# An antibody Fv against a CHCC-type zinc finger protein

The antibody covers a patch of short strands and adjoining loops, rich in aromatic side chains and prolines, on a zinc finger CHCC-type domain-containing protein from Alphaproteobacteria. All structures here are predicted, and every binding outcome is inferred from them, not measured.

Target sequence: MADNIVPHFHNDAGVPVIEIGSHEFMCVGANPPFDHPHVFLDLGNDNEIICPYCSTLYRYAPDLAAGEARPPECVLKDVA

Starting design: VH: QLQLQESGPGLVKPSETLTLTCTVSGGSISSYDSSWVWIRQPPGKGLEWIGHIGSSGRTEYNPSLKSRVTVSVDTSKNQFSLKLNSVAATDTALYYCARETHDRYVSGINIWGQGTLVTVSS VL: QSALTQPASVSGSPGQSITISCTGTSSDFRNDDAVSWYQQHPGKAPELMIYKASKRPSGVSDRFSGSKSGNTASLTISGLQAEDEADYYCSSLLLGAIEVFGGGTKLTVL

Predicted complex (target, then binder):
Amino acid sequence: MADNIVPHFHNDAGVPVIEIGSHEFMCVGANPPFDHPHVFLDLGNDNEIICPYCSTLYRYAPDLAAGEARPPECVLKDVA
Amino acid sequence: QLQLQESGPGLVKPSETLTLTCTVSGGSISSYDSSWVWIRQPPGKGLEWIGHIGSSGRTEYNPSLKSRVTVSVDTSKNQFSLKLNSVAATDTALYYCARETHDRYVSGINIWGQGTLVTVSS
Amino acid sequence: QSALTQPASVSGSPGQSITISCTGTSSDFRNDDAVSWYQQHPGKAPELMIYKASKRPSGVSDRFSGSKSGNTASLTISGLQAEDEADYYCSSLLLGAIEVFGGGTKLTVL
Repeated sequence: MADNIVPHFHNDAGVPVIEIGSHEFMCVGANPPFDHPHVFLDLGNDNEIICPYCSTLYRYAPDLAAGEARPPECVLKDVA
Repeated sequence: QLQLQESGPGLVKPSETLTLTCTVSGGSISSYDSSWVWIRQPPGKGLEWIGHIGSSGRTEYNPSLKSRVTVSVDTSKNQFSLKLNSVAATDTALYYCARETHDRYVSGINIWGQGTLVTVSS
Repeated sequence: QSALTQPASVSGSPGQSITISCTGTSSDFRNDDAVSWYQQHPGKAPELMIYKASKRPSGVSDRFSGSKSGNTASLTISGLQAEDEADYYCSSLLLGAIEVFGGGTKLTVL
């Protein structure tokens, strides 16, 4: 339930860094059904965080809206 | 309430394969936020993480055991299983299945089975 | 390096505070959200007491607190009670989603 409030990101693109517009989010690693267990991550006061499951580095970008990512294909669609 | 129950043999002979099953009730093994975990504890000793599997079938294993370990999921039975090949006396332990999650409200191995003792003896 | 270092035992009297340390390498603690603490009473499964180094799950007494500084995590139990006598394990979730436990600490309440 709470995980549906935050954006979900994946790294099928295989980029070294995903830029994001939110401090709280879920990393899913890859598009289902190849996803890892969904992990809630919180940047807190830091501007970067690494997912322990897939090693994706996330960096906060203040020019992005909440729910957006760069590259934009890293946003997981149809989070229901 | 989500509950986990281990099942399998209590006695296994050296060089054979240990197979344990964990039955999940009160929730779905396909939950996207859950990782299904095996941990063991030799008598009088500490906890040793064995490995885990997510709903997509992705696994990670303890490097010291990786060559002998397989964890798998059977979604039709809502179960996950541990296979440990070529067991020796040092594999005698209490084996736990468990659920790990990482959400806004809790992060870690927060649901544990009761444990099942496996003795490796000829 | 398959285990985090904990003291083998620690003791205290009722009403006192005690602290259990958990020391690893920088790679053991690379993710700040990685550290958990578990309590295990004899004959029982472990129970999660602290996650993300300092947070408590619902239902865990606020007598239990956690902190981390550098490569050392600490569990502090204040107002020690007889029921706190148990084994305590720290753990860290490493990059690559591999978990490691500490060797465990037996807490005796005198």

Numbering is sequential along each chain and follows no antibody scheme. At the start, heavy-chain CDR-H1 and CDR-H2 meet the target loop from D35 to H38, while CDR-H3 reaches target V39, F40 and E24. The light chain covers target I50, P52 and Y53. Each mutant is built from the best design so far and compared with it.

## Heavy-chain CDR-H3 and its neighbours

Q: Heavy-chain R104 forms a salt bridge with target E24 and rests against A2 and F40, while heavy-chain D103 and Y105 graze target F40 and A2, respectively. Can you tell me whether heavy-chain D103F/R104V/Y105W improves or worsens predicted binding?

A: It worsens it greatly, and no reliable complex is predicted. Valine cannot pair with target E24, which is a plausible cause, though the new aromatic side chains may also disturb the loop.

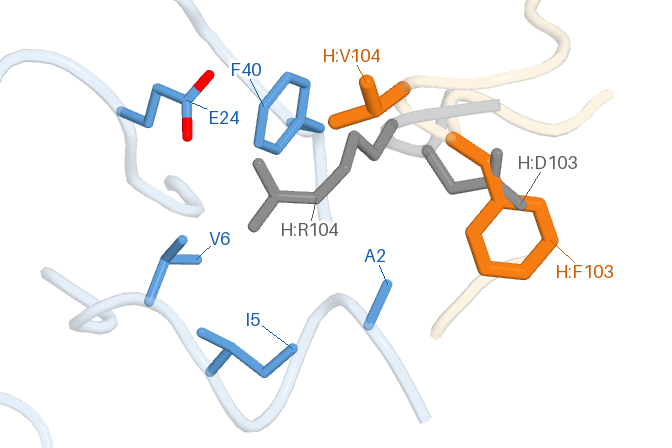
Heavy-chain R104V and D103F overlaid on the earlier pose near target E24 and F40, with old side chains gray, new ones orange and target residues blue. Throughout, dashed lines are the polar contacts of just the one model drawn; the description keeps to bonds found in a majority of the models.

Q: Heavy-chain E100 only brushes target Y53, and heavy-chain R104 holds target E24. Does heavy-chain E100I/R104L reduce predicted binding?

A: Yes, it reduces it sharply, leaving the modelled placement uncertain. Leucine offers hydrocarbon without arginine's charge, so packing alone may be insufficient here, but losing the glutamate could matter too.

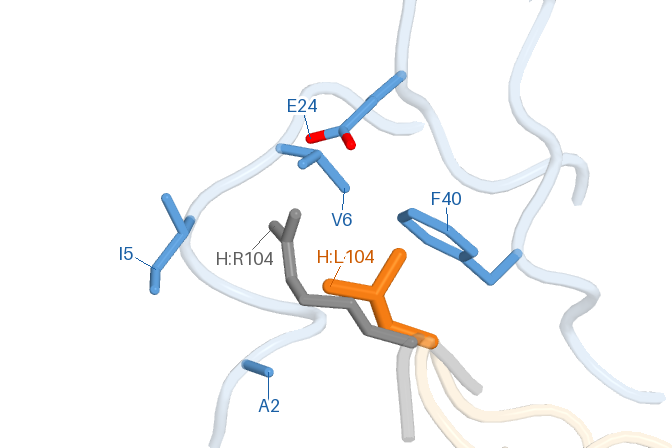
Heavy-chain R104L overlaid on the earlier pose, with target A2, E24 and F40.

Q: Heavy-chain S56 hydrogen-bonds to the target D35 backbone, and heavy-chain Y105 grazes target A2. Light-chain A97 shares a backbone hydrogen bond with target P52 and touches Y53. If the best design so far acquires heavy-chain S56N/Y105I and light-chain A97F, which direction does predicted binding move?

A: Downward, most likely. Heavy-chain N56 touches target D35 and H36 without the hydrogen bond, and heavy-chain I105 finds no lasting partner. Light-chain F97 adds packing against target P52, but heavy-chain R58 and H102 lose target H36 and Y53, respectively. The added bulk may displace these neighbours.

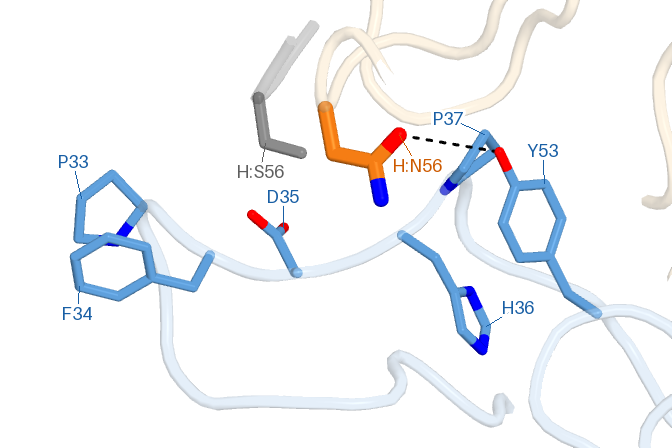
Heavy-chain S56N beside target D35, H36 and P37.

Q: Heavy-chain R104 contacts target E24, A2 and F40, while light-chain L94 skims target P52. If we make heavy-chain R104W and light-chain L94N, do we lose predicted affinity?

A: Yes, computed affinity falls steeply, and no dependable arrangement emerges. Tryptophan cannot keep the salt bridge, although its effect cannot be separated from that of the polar light-chain replacement.

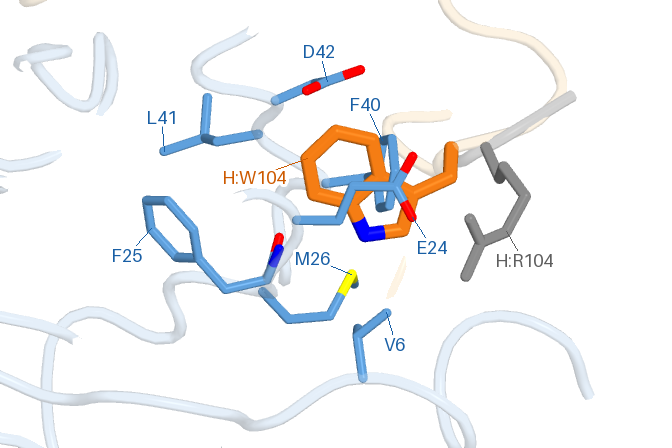
Heavy-chain R104W overlaid on the earlier pose, with target E24, M26 and F40.

Q: Heavy-chain H102 lies against target V39 and Y53 and bonds backbone to backbone with F40. Light-chain L93 touches target P52, and light-chain A97 meets target P52 and Y53. What is the predicted binding consequence of heavy-chain H102Q with light-chain L93I/A97M?

A: Decline. It is a large one, with no trustworthy model of the complex. All three positions surround target P52 and Y53, so reshaping them together may spoil a close fit.

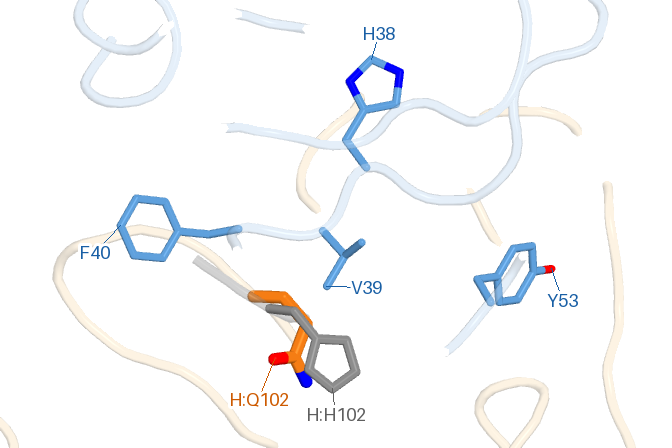
Heavy-chain H102Q with target V39, F40 and Y53.

## Around target I50, P52 and Y53

Q: Heavy-chain H52 rests against target Y53, and heavy-chain D103 just reaches target F40. Can you tell me whether heavy-chain H52Q/D103S improves or worsens predicted binding?

A: It improves it, and this mutant becomes the best design so far. Heavy-chain Q52 and S103 only graze those same target residues, so the contacts do not explain the gain. Removing a negative charge may help a loop that approaches target E24.

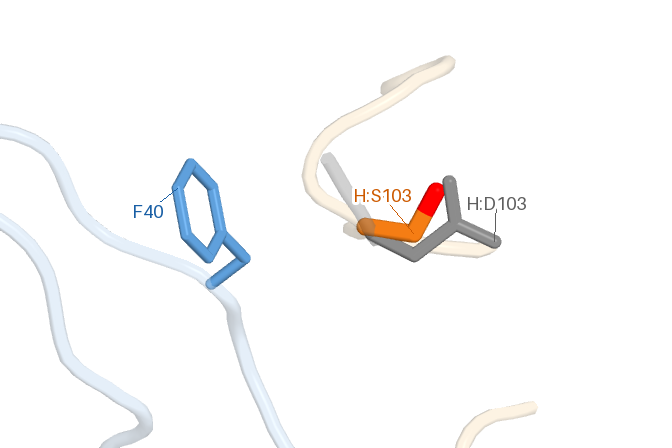
Heavy-chain D103S beside target F40.

Q: Heavy-chain R58 now hydrogen-bonds to the target Y53 backbone, whereas light-chain R30 has no consistent partner. Does heavy-chain R58A with light-chain R30Y reduce predicted binding?

A: No, it increases it, and both replacements carry forward. Heavy-chain A58 gives up its contact, while light-chain Y30 settles against target I50. An aromatic ring suits that hydrophobic side chain and may outweigh the lost bond, though neither replacement is tested alone.

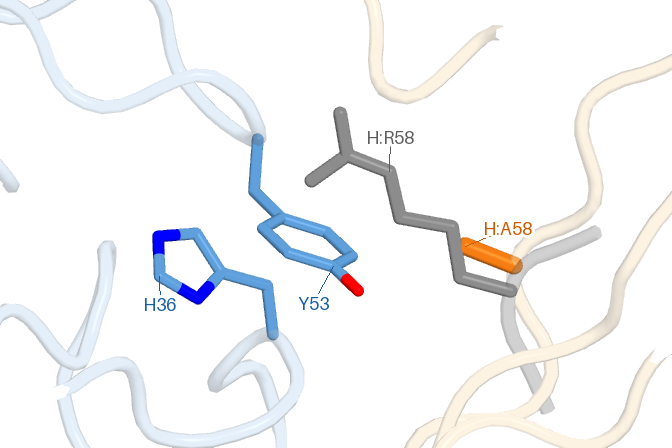
Heavy-chain R58A with target H36 and Y53.

Q: Heavy-chain R104 still meets target E24 and F40, and light-chain A97 still meets target P52 and Y53. Supposing we add heavy-chain R104H and light-chain A97Y, which way does predicted binding move?

A: Far downward, most likely, with no convincing docked structure. Histidine is shorter than arginine and mostly neutral, making it a poor partner for glutamate. Tyrosine may also crowd the space that alanine fits.

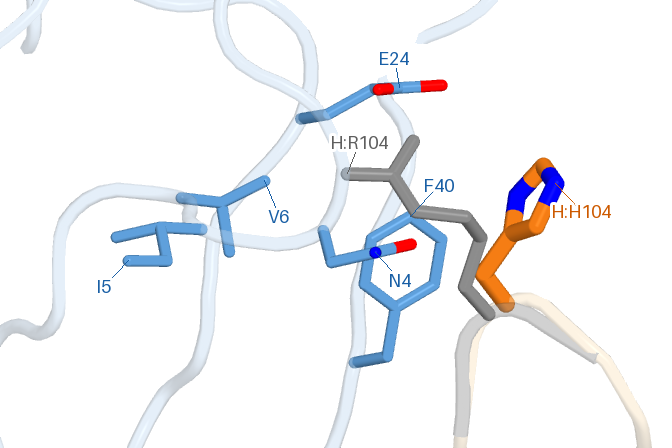
Heavy-chain R104H overlaid on the earlier pose, with target V6, E24 and F40.

Q: Heavy-chain H102 contacts target V39, F40 and Y53, and light-chain G96 shares a backbone hydrogen bond with target P52. If we make heavy-chain H102L and light-chain G96I, do we lose predicted affinity?

A: Yes, modelled affinity falls. Both new residues keep the old contacts, which leaves the loss unexplained. One possibility is strain, since branched isoleucine cannot comfortably adopt every backbone shape open to glycine.

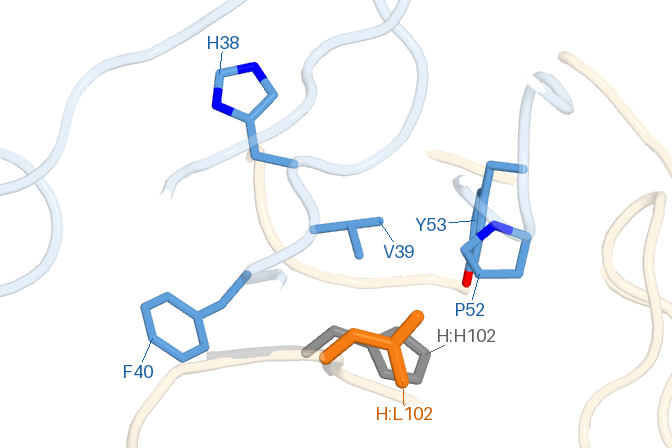
Heavy-chain H102L with target V39, F40 and Y53.

Q: Light-chain Y30 leans on target I50, and heavy-chain H102 on target V39 and Y53. What verdict describes the predicted binding consequence of heavy-chain H102M with light-chain Y30L?

A: None. Heavy-chain M102 keeps the backbone bond to target F40 and trades Y53 for P52. Light-chain L30 touches target I50 and P52, and light-chain L95 gains target S55. Other hydrophobic side chains seem able to serve here, but neither replacement is kept.

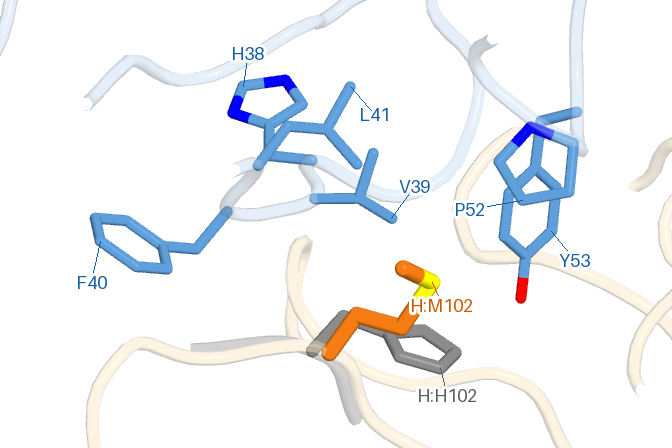
Heavy-chain H102M with target V39, F40, P52 and Y53.

## The target stretch from P33 to D42

Q: Heavy-chain Y32 lies against target H38, their backbones hydrogen-bonded. Light-chain A34 makes no persistent contact, and light-chain L94 skims target P52. Can you tell me whether heavy-chain Y32S with light-chain A34F/L94V improves or worsens predicted binding?

A: It improves it, and all three join the best design so far. Light-chain F34 reaches target V39, L41 and P52, while heavy-chain S32 and light-chain V94 preserve their predecessors' contacts. Heavy-chain S56 also gains the target's own F34. Covering a hydrophobic patch with phenylalanine is a plausible explanation, though no mutant isolates it.

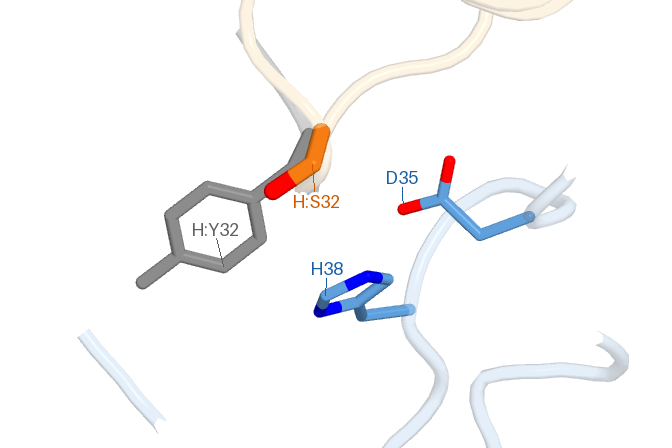
Heavy-chain Y32S with target D35 and H38.

Q: Heavy-chain Q52 and G54 brush target Y53 and P37, respectively, and heavy-chain A58 has no regular partner. Does heavy-chain Q52H/G54S/A58R reduce predicted binding?

A: No, it holds about level, and the mutant is set aside. Heavy-chain H52 still only brushes target Y53. Heavy-chain S54 meets target P37, and heavy-chain R58 touches target H36 and bonds to the target F34 backbone. Light-chain Y30 adds a bond to the target I50 backbone and contact with P52. However, heavy-chain S35 and S56 lose target P37 and F34, respectively, so gains and losses may cancel.

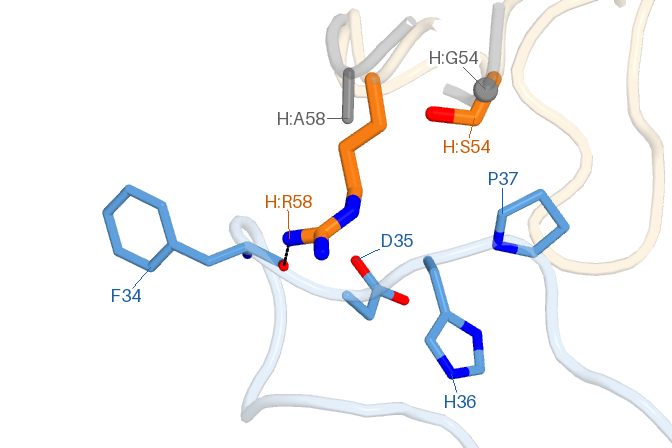
Heavy-chain A58R and G54S with target F34, H36 and P37.

Q: Heavy-chain S35 sits against target P37, and light-chain D33 hydrogen-bonds to the target D42 backbone. If the design acquires heavy-chain S35A and light-chain D33H, where does predicted binding go?

A: Probably nowhere, and neither replacement is retained. Heavy-chain A35 still meets target P37, suggesting the hydroxyl is dispensable. Light-chain H33 exchanges the hydrogen bond for packing against target D42, perhaps offset by light-chain Y30 again gaining contacts with target I50 and P52.

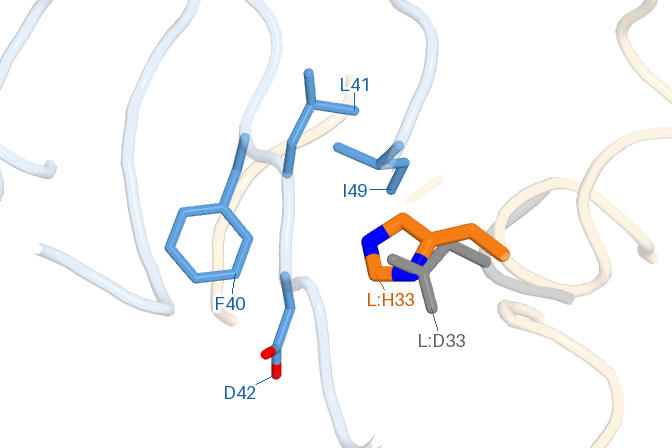
Light-chain D33H with target L41, D42 and I49.

Q: Heavy-chain S34 grazes target P37, while heavy-chain A58 lacks a stable contact. If we make heavy-chain S34V/A58R, do we lose predicted affinity?

A: No, computed affinity is roughly kept, and the best design so far stands. Heavy-chain V34 stays peripheral, heavy-chain R58 meets target H36, and light-chain Y30 makes the same extra contacts. Restoring this arginine again brings no evident benefit, suggesting its contacts are optional.

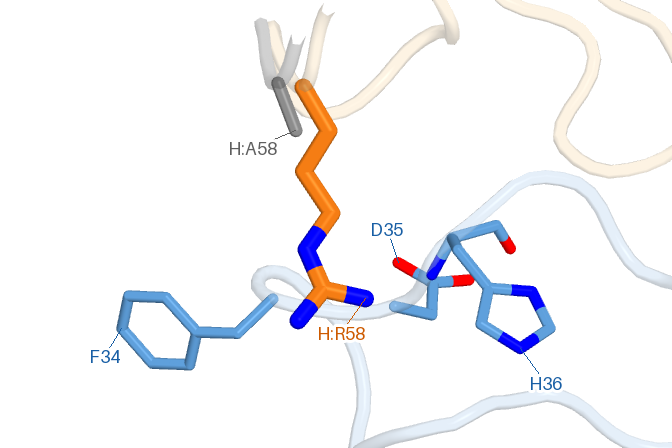
Heavy-chain A58R with target F34, D35 and H36.

## The heavy-chain loops and the light-chain boundary

Q: Heavy-chain S56 touches target F34 and bonds to the D35 backbone, while heavy-chain R104 engages target E24 and F40. What is the predicted binding consequence of heavy-chain S56M/R104W?

A: Decline. Heavy-chain M56 spreads over target P33, F34 and D35. Heavy-chain W104 touches target M1, A2, D3 and F40, with hydrogen bonds to M1 and D3. Tryptophan can therefore fit in this setting, but the wider contact apparently fails to repay the lost salt bridge and serine hydrogen bond.

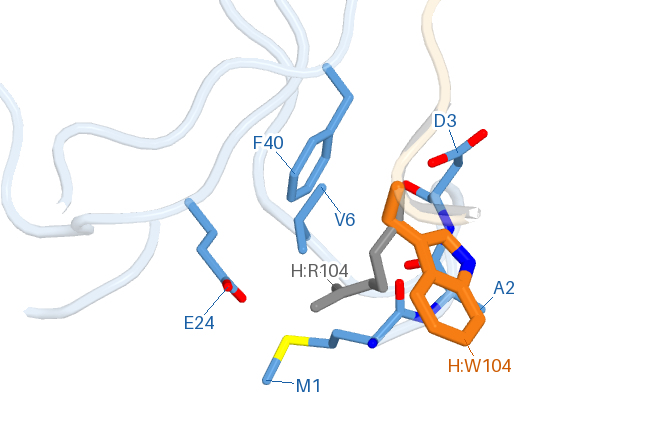
Heavy-chain R104W with target M1, A2, D3, E24 and F40.

Q: Heavy-chain S32 holds target H38, heavy-chain S103 skims target D3 and F40, and light-chain F34 covers target V39, L41 and P52. Can you tell me whether heavy-chain S32D/S103D with light-chain F34G improves or worsens predicted binding?

A: It worsens it severely, and the antibody cannot be placed reliably. Glycine removes the hydrophobic cover, while the aspartates may be repelled by target D35 and D3. Any of these could contribute.

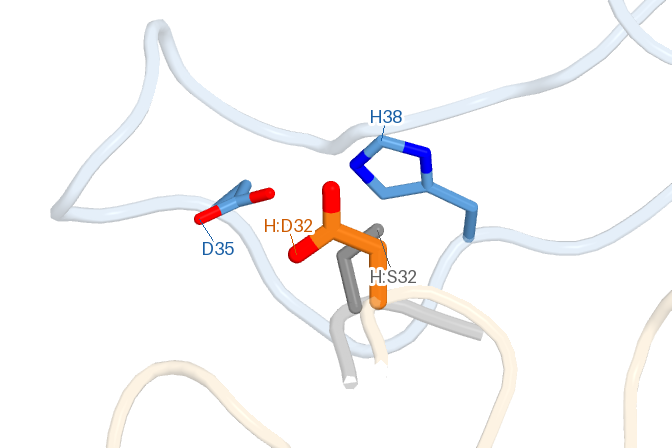
Heavy-chain S32D overlaid on the earlier pose, with target D35 and H38.

Q: Heavy-chain Q52 lightly contacts target Y53, as light-chain V94 does target P52. Does heavy-chain Q52R with light-chain V94I reduce predicted binding?

A: Yes, it reduces it greatly. Heavy-chain R52 presses against target Y53, heavy-chain E100 hydrogen-bonds to that tyrosine, and light-chain K52 bonds to the target F40 backbone. Light-chain I94 remains marginal, and light-chain L95 loses target I50. These contacts hardly explain so large a drop, though burying a long, charged side chain may be costly.

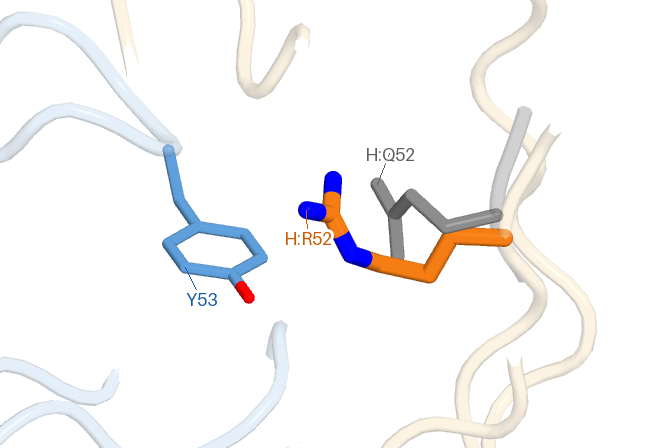
Heavy-chain Q52R beside target Y53.

## The whole interface

The overall best design carries heavy-chain Y32S/H52Q/R58A/D103S and light-chain R30Y/A34F/L94V. It is predicted to bind far better than the start, with a confidently modelled interface.

Final design: VH: QLQLQESGPGLVKPSETLTLTCTVSGGSISSSDSSWVWIRQPPGKGLEWIGQIGSSGATEYNPSLKSRVTVSVDTSKNQFSLKLNSVAATDTALYYCARETHSRYVSGINIWGQGTLVTVSS VL: QSALTQPASVSGSPGQSITISCTGTSSDFYNDDFVSWYQQHPGKAPELMIYKASKRPSGVSDRFSGSKSGNTASLTISGLQAEDEADYYCSSLVLGAIEVFGGGTKLTVL

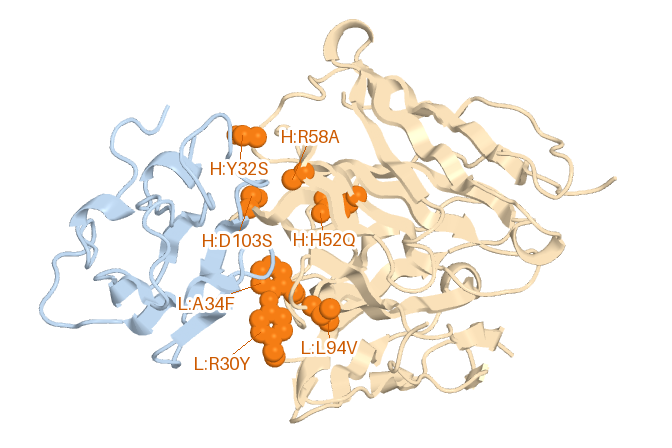
The final complex, with the target pale blue, the binder pale orange and side chains that differ from the start as orange spheres.

Because replacements come in groups, preferences at single positions remain inferences. The predictions favor arginine at heavy-chain 104, pairing with target E24 and lying against F40; every mutant without it fares worse. They also favor hydrophobic cover: light-chain F34 over target V39, L41 and P52, and tyrosine or leucine at light-chain 30 joining light-chain L95 on target I50.

Backbone hydrogen bonds run from heavy-chain 32 and 102 to target H38 and F40, and from light-chain 96 and 97 to target P52. Here the predictions favor keeping light-chain G96 and A97 small, and they accept serine at heavy-chain 32 and histidine or methionine at heavy-chain 102. Serine also appears to suit heavy-chain 56, where it bonds to the target D35 backbone.

The predictions disfavor combinations that put acids at heavy-chain 32 and 103, arginine at heavy-chain 52, or extra bulk in place of a well-positioned salt bridge or hydrogen bond.